Side-chain swaps in a minibinder against acyl carrier protein

The starting design was a helical minibinder of 94 residues, modelled against an acidic, largely helical face of acyl carrier protein.

Starting design: SPFEDAVALAIAFLRAGVFGADPNKPKEEGAEELRRVAEEFLARYRDRPDSPEVRDMVETVEIVLEALDRGDVELLREATRRVLDIGRRLRAQQ

Target: MSDDEILERIKKVITNQLGIEPDDIKLESTFFEDLDADSLDIVELILTFEEAFKIDISDEAAAEMTSVQDVFNFVKKIIEEKG

Predicted structure:
Amino acid sequence: MSDDEILERIKKVITNQLGIEPDDIKLESTFFEDLDADSLDIVELILTFEEAFKIDISDEAAAEMTSVQDVFNFVKKIIEEKG
Amino acid sequence: SPFEDAVALAIAFLRAGVFGADPNKPKEEGAEELRRVAEEFLARYRDRPDSPEVRDMVETVEIVLEALDRGDVELLREATRRVLDIGRRLRAQQ
Repeated sequence: MSDDEILERIKKVITNQLGIEPDDIKLESTFFEDLDADSLDIVELILTFEEAFKIDISDEAAAEMTSVQDVFNFVKKIIEEKG
Repeated sequence: SPFEDAVALAIAFLRAGVFGADPNKPKEEGAEELRRVAEEFLARYRDRPDSPEVRDMVETVEIVLEALDRGDVELLREATRRVLDIGRRLRAQQ
């Protein structure tokens, strides 16, 4: 899965849940401040990412995911580890 | 508040690994925490649901406990999605 495919899938999840246009979502966008997510939104986003990518996101990893870049880096790392 | 308690449930679902890579084996410690949080929710709201949304959440949380007792992961996932849906409705009422 290419970097572009990972990012597009992440943006689709965010668009579907938060109603933000894909063109307004940047790698550096933060969930709380830039995308206006609240605590429930964050938990639901994490659960949805786990399902979409078939990955486990630990409580520790989730706590460190403040931006789209953080999710992208985590997903890319897991996909590379699976080979 | 009912919304804050719904967020606590959502965090417990995350810790249990409900949607994780292994759909058949929620993490044992996370499952115990999820049960505890679910039971606390019922203790607060079962006899005094303040709204249709809280009543719907009580019913759904009872299903969460049933799914945990039966080891029924698909039922647990369905109930989790309902908890999130009802949580959004509770948010709109704050």

On the binder's first helix, F3 rested on the target's L40, A10 on its V43, and L14 on its I46 and L47, while R15 formed a salt bridge with target D59. In the following loop, binder F19 lay against target L47 and E51, and binder A21 sat on target I55 with a backbone hydrogen bond to D56. From the fourth helix, binder L84 leaned on target E44, and binder R81, R88 and R91 paired respectively with target E51, E44, and both D38 and D41.

All structures and outcomes here were computed from models of the interface, not measured. Each round changed the baseline, meaning the best design up to that point, and was compared with it. Swap positions always refer to the binder.

Round 1 swapped F to Y at position 13, and predicted affinity fell steeply. The phenylalanine had only grazed target L47, yet the tyrosine variant could not be reliably placed on the target. So faint a contact does not explain the loss, though the added hydroxyl may have been hard to accommodate in nonpolar surroundings.

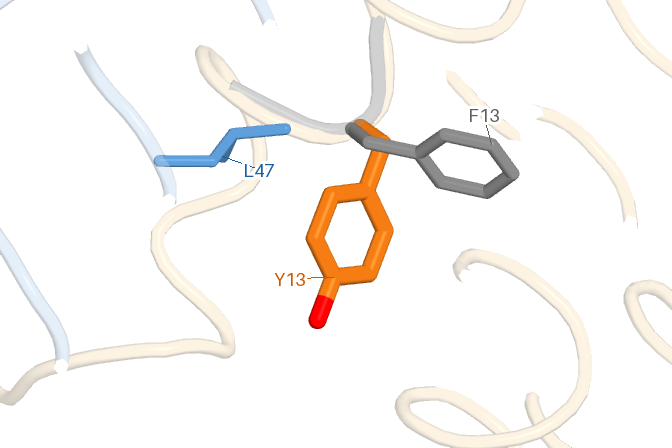
F to Y at position 13 near target L47, laid onto the earlier pose, with the old side chain gray, the new one orange and target residues blue. Each close-up shows one of several predicted models, with close polar atoms joined by dashes; the discussion ignores those that don't recur across predictions.

Round 2 combined I to L at position 11 with E to A at position 33, and the pair was predicted to be harmless. Leucine settled against target V43, which isoleucine had only brushed, while position 33 made no lasting target contact in either form. With no net gain, the starting design remained the baseline.

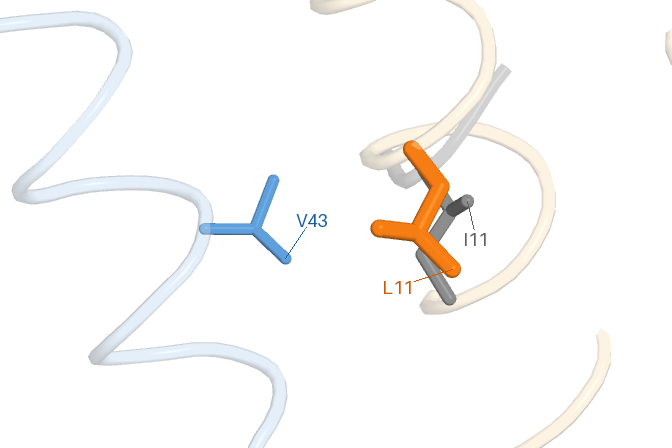
I to L at position 11, beside target V43.

In round 3, A to R at position 10 and A to P at position 21 were together predicted to be very harmful. Binder A10 had sat on target V43 and A21 had held the target's I55 and D56, but the variant had no dependable pose. Arginine brings bulk and charge to a nonpolar spot, and proline restricts the backbone and lacks an amide hydrogen, so either could have been responsible.

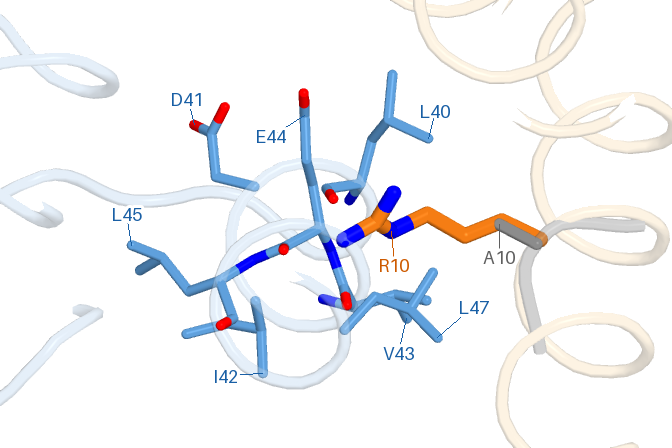
A to R at position 10, laid onto the earlier pose among target L40, V43, E44 and L47.

Round 4 tried A to V at position 21 alone, and predicted affinity fell sharply. Where alanine had touched target I55 and hydrogen-bonded to D56, valine left the complex without a convincing arrangement. A side chain that branches right beside the backbone may suit this close approach poorly.

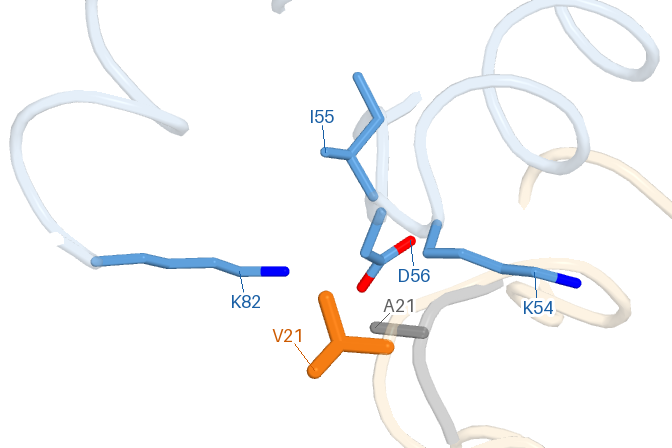
A to V at position 21, near target K54, I55 and D56.

With L to R at position 14 in round 5, predicted affinity rose. Arginine kept the leucine's packing on target I46 and L47, extended it to E50, and added salt bridges to E50 and D59 and a hydrogen bond to the backbone of I57. Its hydrocarbon stem apparently stood in for leucine while its charged tip reached the acids beyond. Binder I11 also closed on target V43, and binder K27 paired with target D56. This became the baseline.

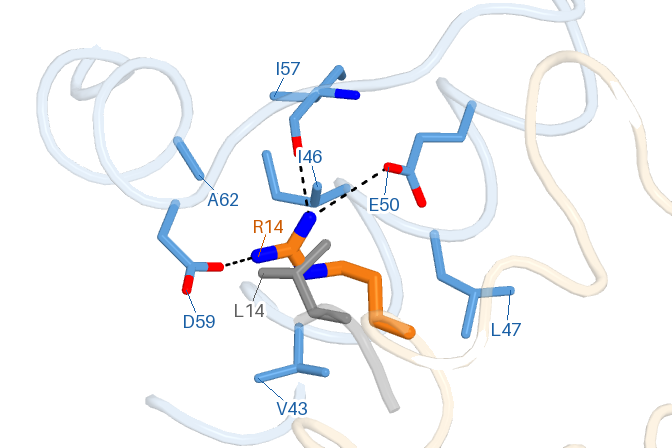
L to R at position 14, with target I46, L47, E50, I57 and D59.

Round 6 brought R to N at position 14 and G to E at position 20, which were predicted to be severely harmful. No trustworthy pose emerged. Asparagine is short and neutral, unlikely to reproduce the arginine's network, and the glutamate replaced a glycine lying close to the target's acidic E50 and D56. The effects of the two could not be separated.

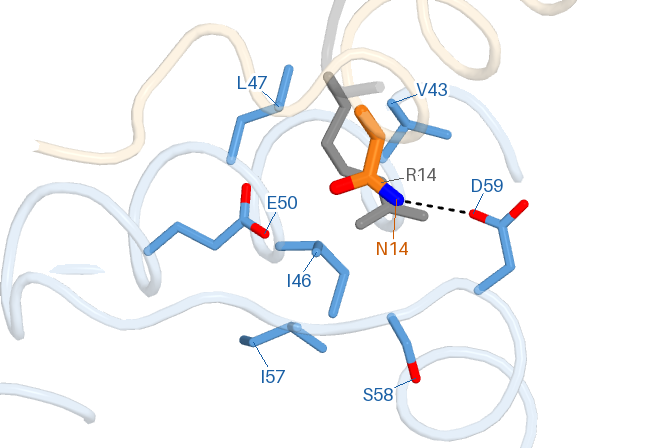
R to N at position 14, near target I46, L47, E50 and D59.

Predicted affinity fell in round 7, after A to G at position 21. The backbone hydrogen bond to target D56 survived, but the packing on I55 disappeared with the methyl group. Binder K27 also lost target D56, and binder D22 came near that like charge. The methyl probably helped to seat the whole loop.

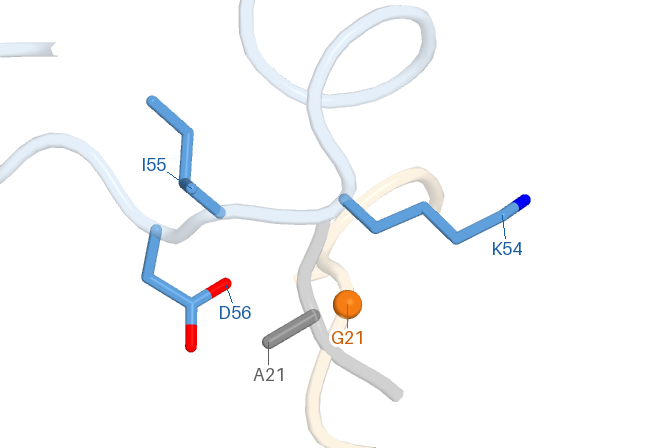
A to G at position 21, alongside target K54, I55 and D56.

Round 8 made the swap L to N at position 84, and it was predicted to be highly harmful. Leucine had packed against target E44, and with asparagine the binder's placement became uncertain. Although that neighbor is an acid, its side chain has a nonpolar stem, which a short polar residue would probably cover poorly.

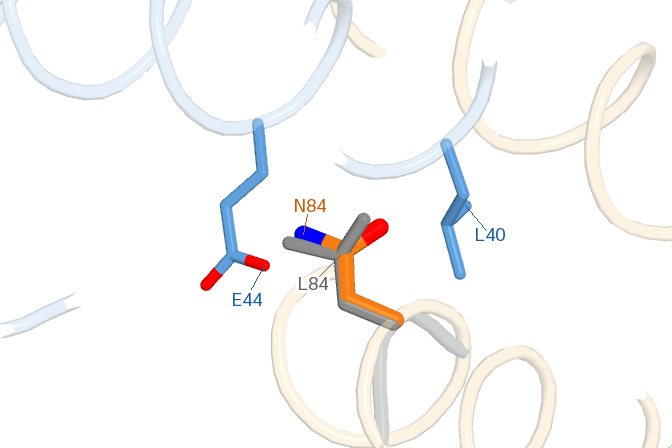
L to N at position 84, laid onto the earlier pose by target L40 and E44.

For F to I at position 19, in round 9, predicted affinity fell a long way. The ring had spanned target L47 and E51, whereas the isoleucine variant yielded no credible complex. Being hydrophobic was evidently not enough, and the reach and flat face of the ring may have mattered.

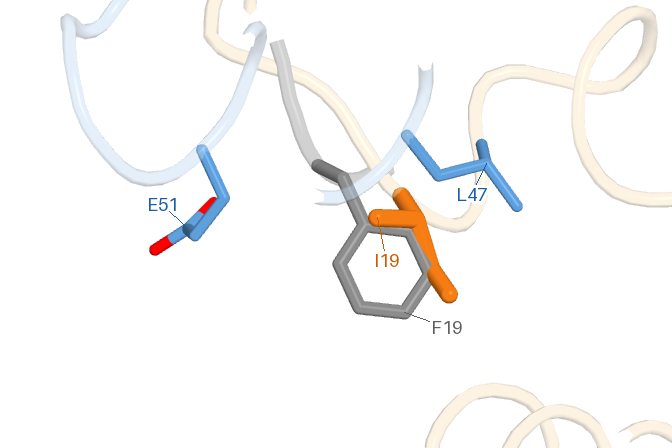
F to I at position 19, next to target L47 and E51.

Round 10 returned to the fourth helix with L to K at position 84, and predicted affinity fell heavily. Lysine might seem a natural partner for target E44, on which the leucine had rested, but no reliable pose was found. Together with the asparagine result, this suggested that the position needs nonpolar packing more than an opposite charge.

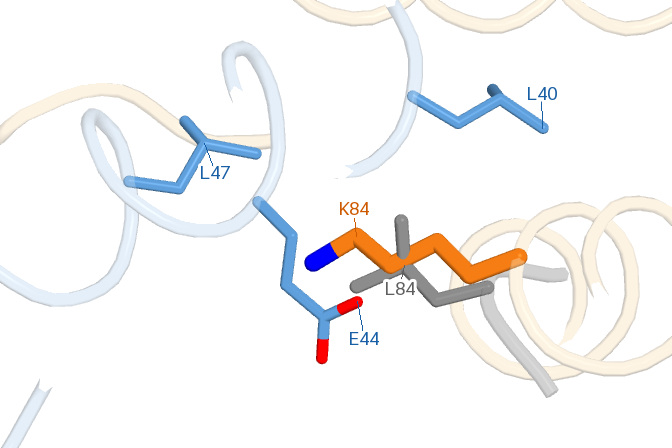
L to K at position 84, near target L40, E44 and L47.

Round 11 joined A to H at position 21 with L to F at position 84, a combination predicted to be harmful. Phenylalanine spread beyond target E44 onto L40, V43 and L47, but histidine gave up the alanine's hold on target I55 and D56 and only skimmed that region. Binder I11, R14 and K27 also lost packing or pairing. The looser loop may have outweighed the broader contact, but neither swap was tested alone.

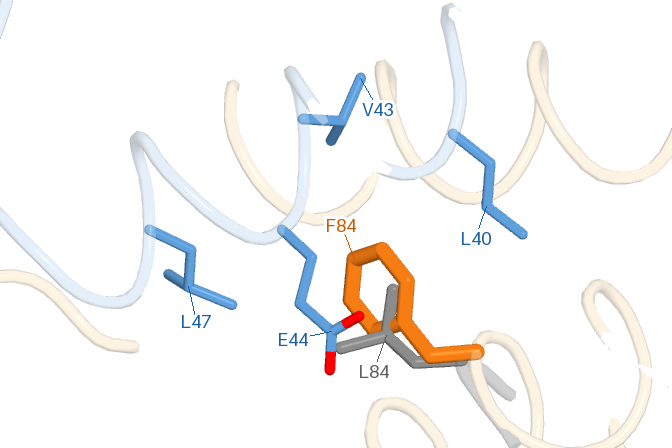
L to F at position 84, with target L40, V43, E44 and L47.

In round 12, R to E at position 15 made predicted affinity fall. A salt bridge with target D59 gave way to two negative charges side by side, a likely source of repulsion. The effect seemed to spread, since binder R14 let go of target E50 and binder I11 no longer packed on target V43.

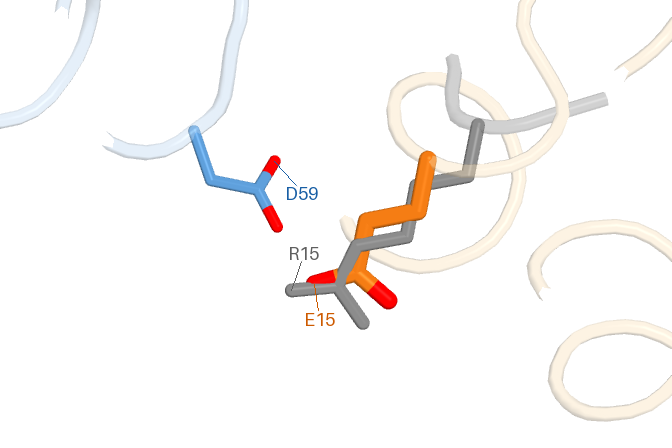
R to E at position 15, beside target D59.

The swap in round 13, K to Y at position 27, was predicted to be harmful. Lysine had paired with target D56, and the neutral tyrosine found no stable partner. Again binder R14 lost target E50 and binder I11 slipped from target V43, suggesting that this outlying charge helped to steady the wider interface.

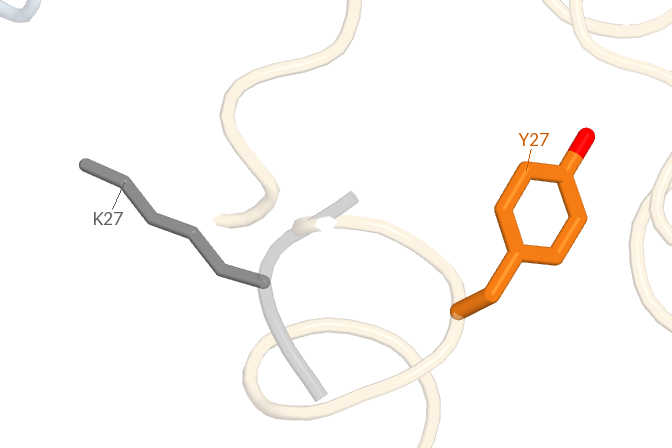
K to Y at position 27, with the old binder laid onto the new pose and no target residue near enough to draw.

Round 14 paired I to Q at position 11 with F to L at position 13, and predicted affinity rose. Glutamine packed on target V43 as isoleucine had, and neither residue at position 13 held a contact in this comparison. Binder R14 lost its packing on target E50, and binder R81 its salt bridge to target E51. The contacts therefore do not account for the gain, and neither swap can claim it alone. Both entered the baseline.

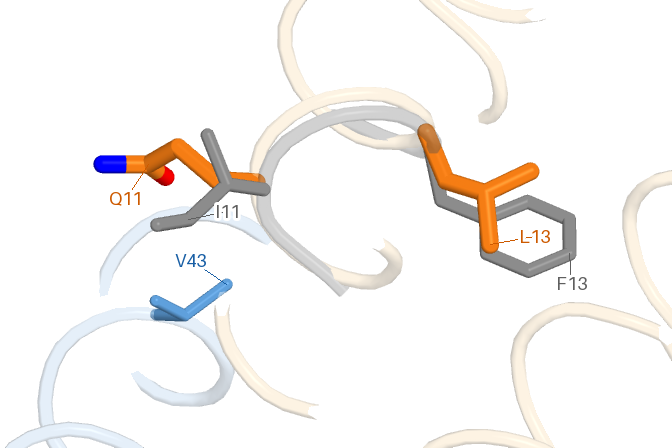
I to Q at position 11 and F to L at position 13, with target V43.

Round 15 introduced P to I at position 26, which was predicted to be helpful. Neither residue engaged the target, but binder R14 regained its packing on target E50, and binder F19 formed a backbone-to-backbone hydrogen bond with target E51. Removing the proline may have let the loop settle differently, an indirect benefit. The swap was carried forward.

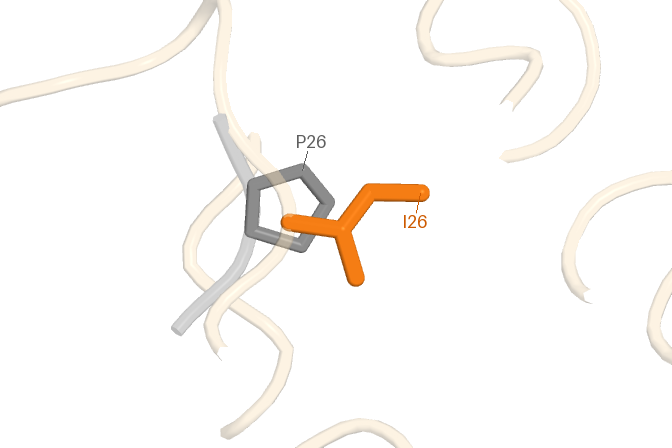
P to I at position 26, with no target residue close enough to show.

After F to P at position 3 and A to G at position 21 in round 16, predicted affinity fell drastically. Proline lost the phenylalanine's contact with target L40, and glycine barely reached target I55 and D56. Binder V7 came off target S39, and binder R14 off target E50. Glycine alone had cost less on an earlier baseline, which hints that losing F3 added to the damage.

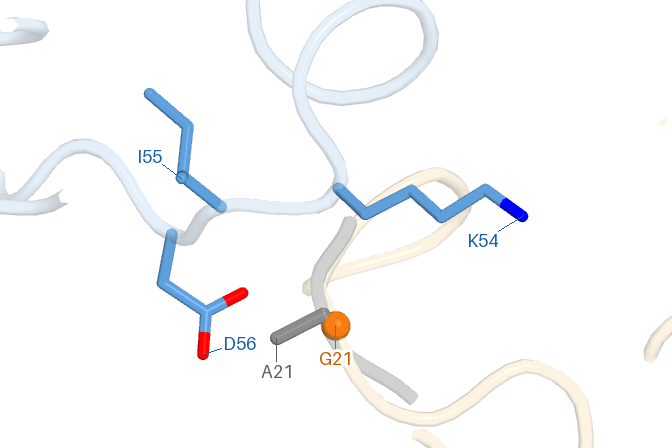
A to G at position 21, near target K54, I55 and D56.

Round 17 tested F to W at position 19, and predicted affinity fell. Tryptophan kept both the packing on target L47 and E51 and the backbone hydrogen bond, so the contacts offer no clear explanation. The larger ring may simply have fitted less well, though it preserved a pose where isoleucine had not.

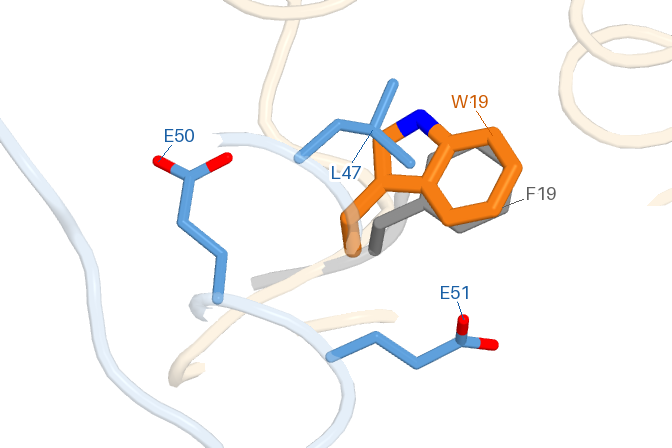
F to W at position 19, with target L47, E50 and E51.

A to L at position 10 and V to I at position 73, in round 18, were jointly predicted to be harmful. Alanine now only grazed target L40 and V43, while leucine packed on V43 and L47. Position 73 stayed out of contact. The extra packing brought no net benefit, perhaps through crowding, although the swap at 73 could also have been the cause.

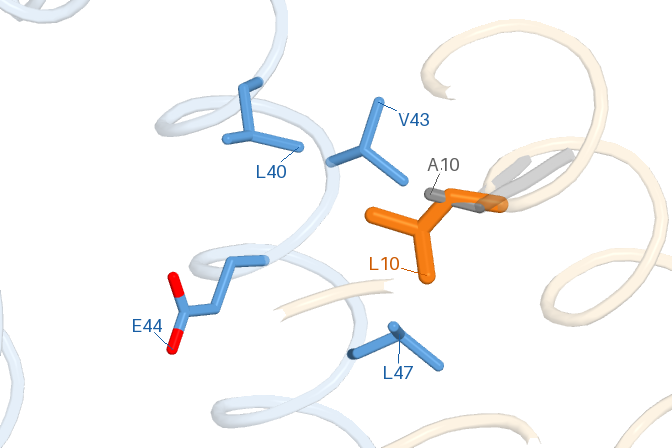
A to L at position 10, among target L40, V43, E44 and L47.

Round 19 made Q to V at position 11 and R to L at position 14, and predicted affinity fell. Valine touched target V43 only lightly, though binder A10 moved onto it. Leucine covered target V43, I46 and L47 but could not replace the arginine's bonds to E50, D59 and I57. That loss is the likelier cause, given round 5, although valine may have contributed.

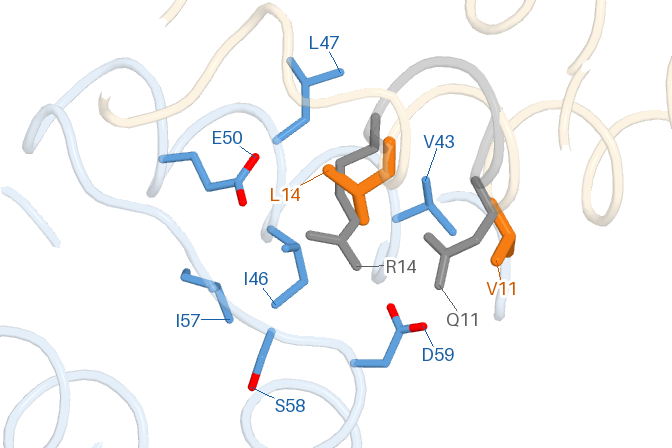
R to L at position 14 and Q to V at position 11, with target V43, I46, L47, E50, I57 and D59.

The best design overall was the baseline from round 15, carrying I to Q at position 11, F to L at position 13, L to R at position 14 and P to I at position 26. Its predicted affinity was far above that of the start, and its interface was modelled with confidence.

Final design: SPFEDAVALAQALRRAGVFGADPNKIKEEGAEELRRVAEEFLARYRDRPDSPEVRDMVETVEIVLEALDRGDVELLREATRRVLDIGRRLRAQQ

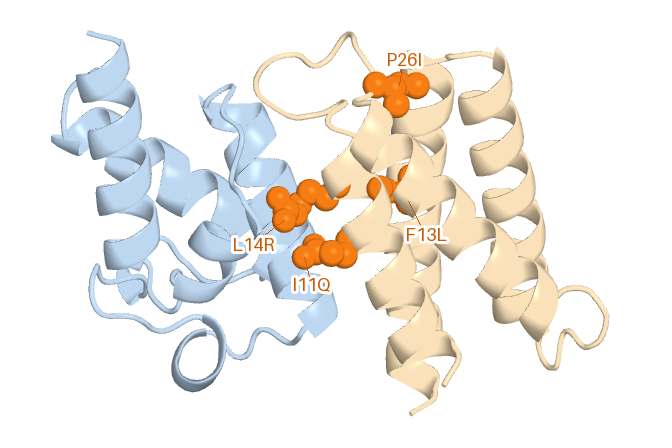
The whole final complex, with the target pale blue, the binder pale orange and the side chains that differ from the start as orange spheres.

The predictions favor a binder that covers the target's nonpolar strip of L40, V43, I46 and L47 and meets the surrounding acids with positive charges. Arginine at binder position 14 did both jobs. Binder R15 and K27 were worth keeping opposite target D59 and D56, while binder R88 and R91 held target E44, D38 and D41 but were never varied. Binder F3, V7 and Q11 completed the packing along the first helix.

Elsewhere the models favor a close fit: phenylalanine at binder position 19, alanine at 21, a nonpolar residue such as leucine at 84, and probably a small one at 10. They also favor isoleucine over proline at 26, away from direct contact. They argue against an acid facing target D59, tyrosine at 13 or 27, polar or charged residues at 84, and assuming that a larger side chain with more contacts will improve predicted affinity.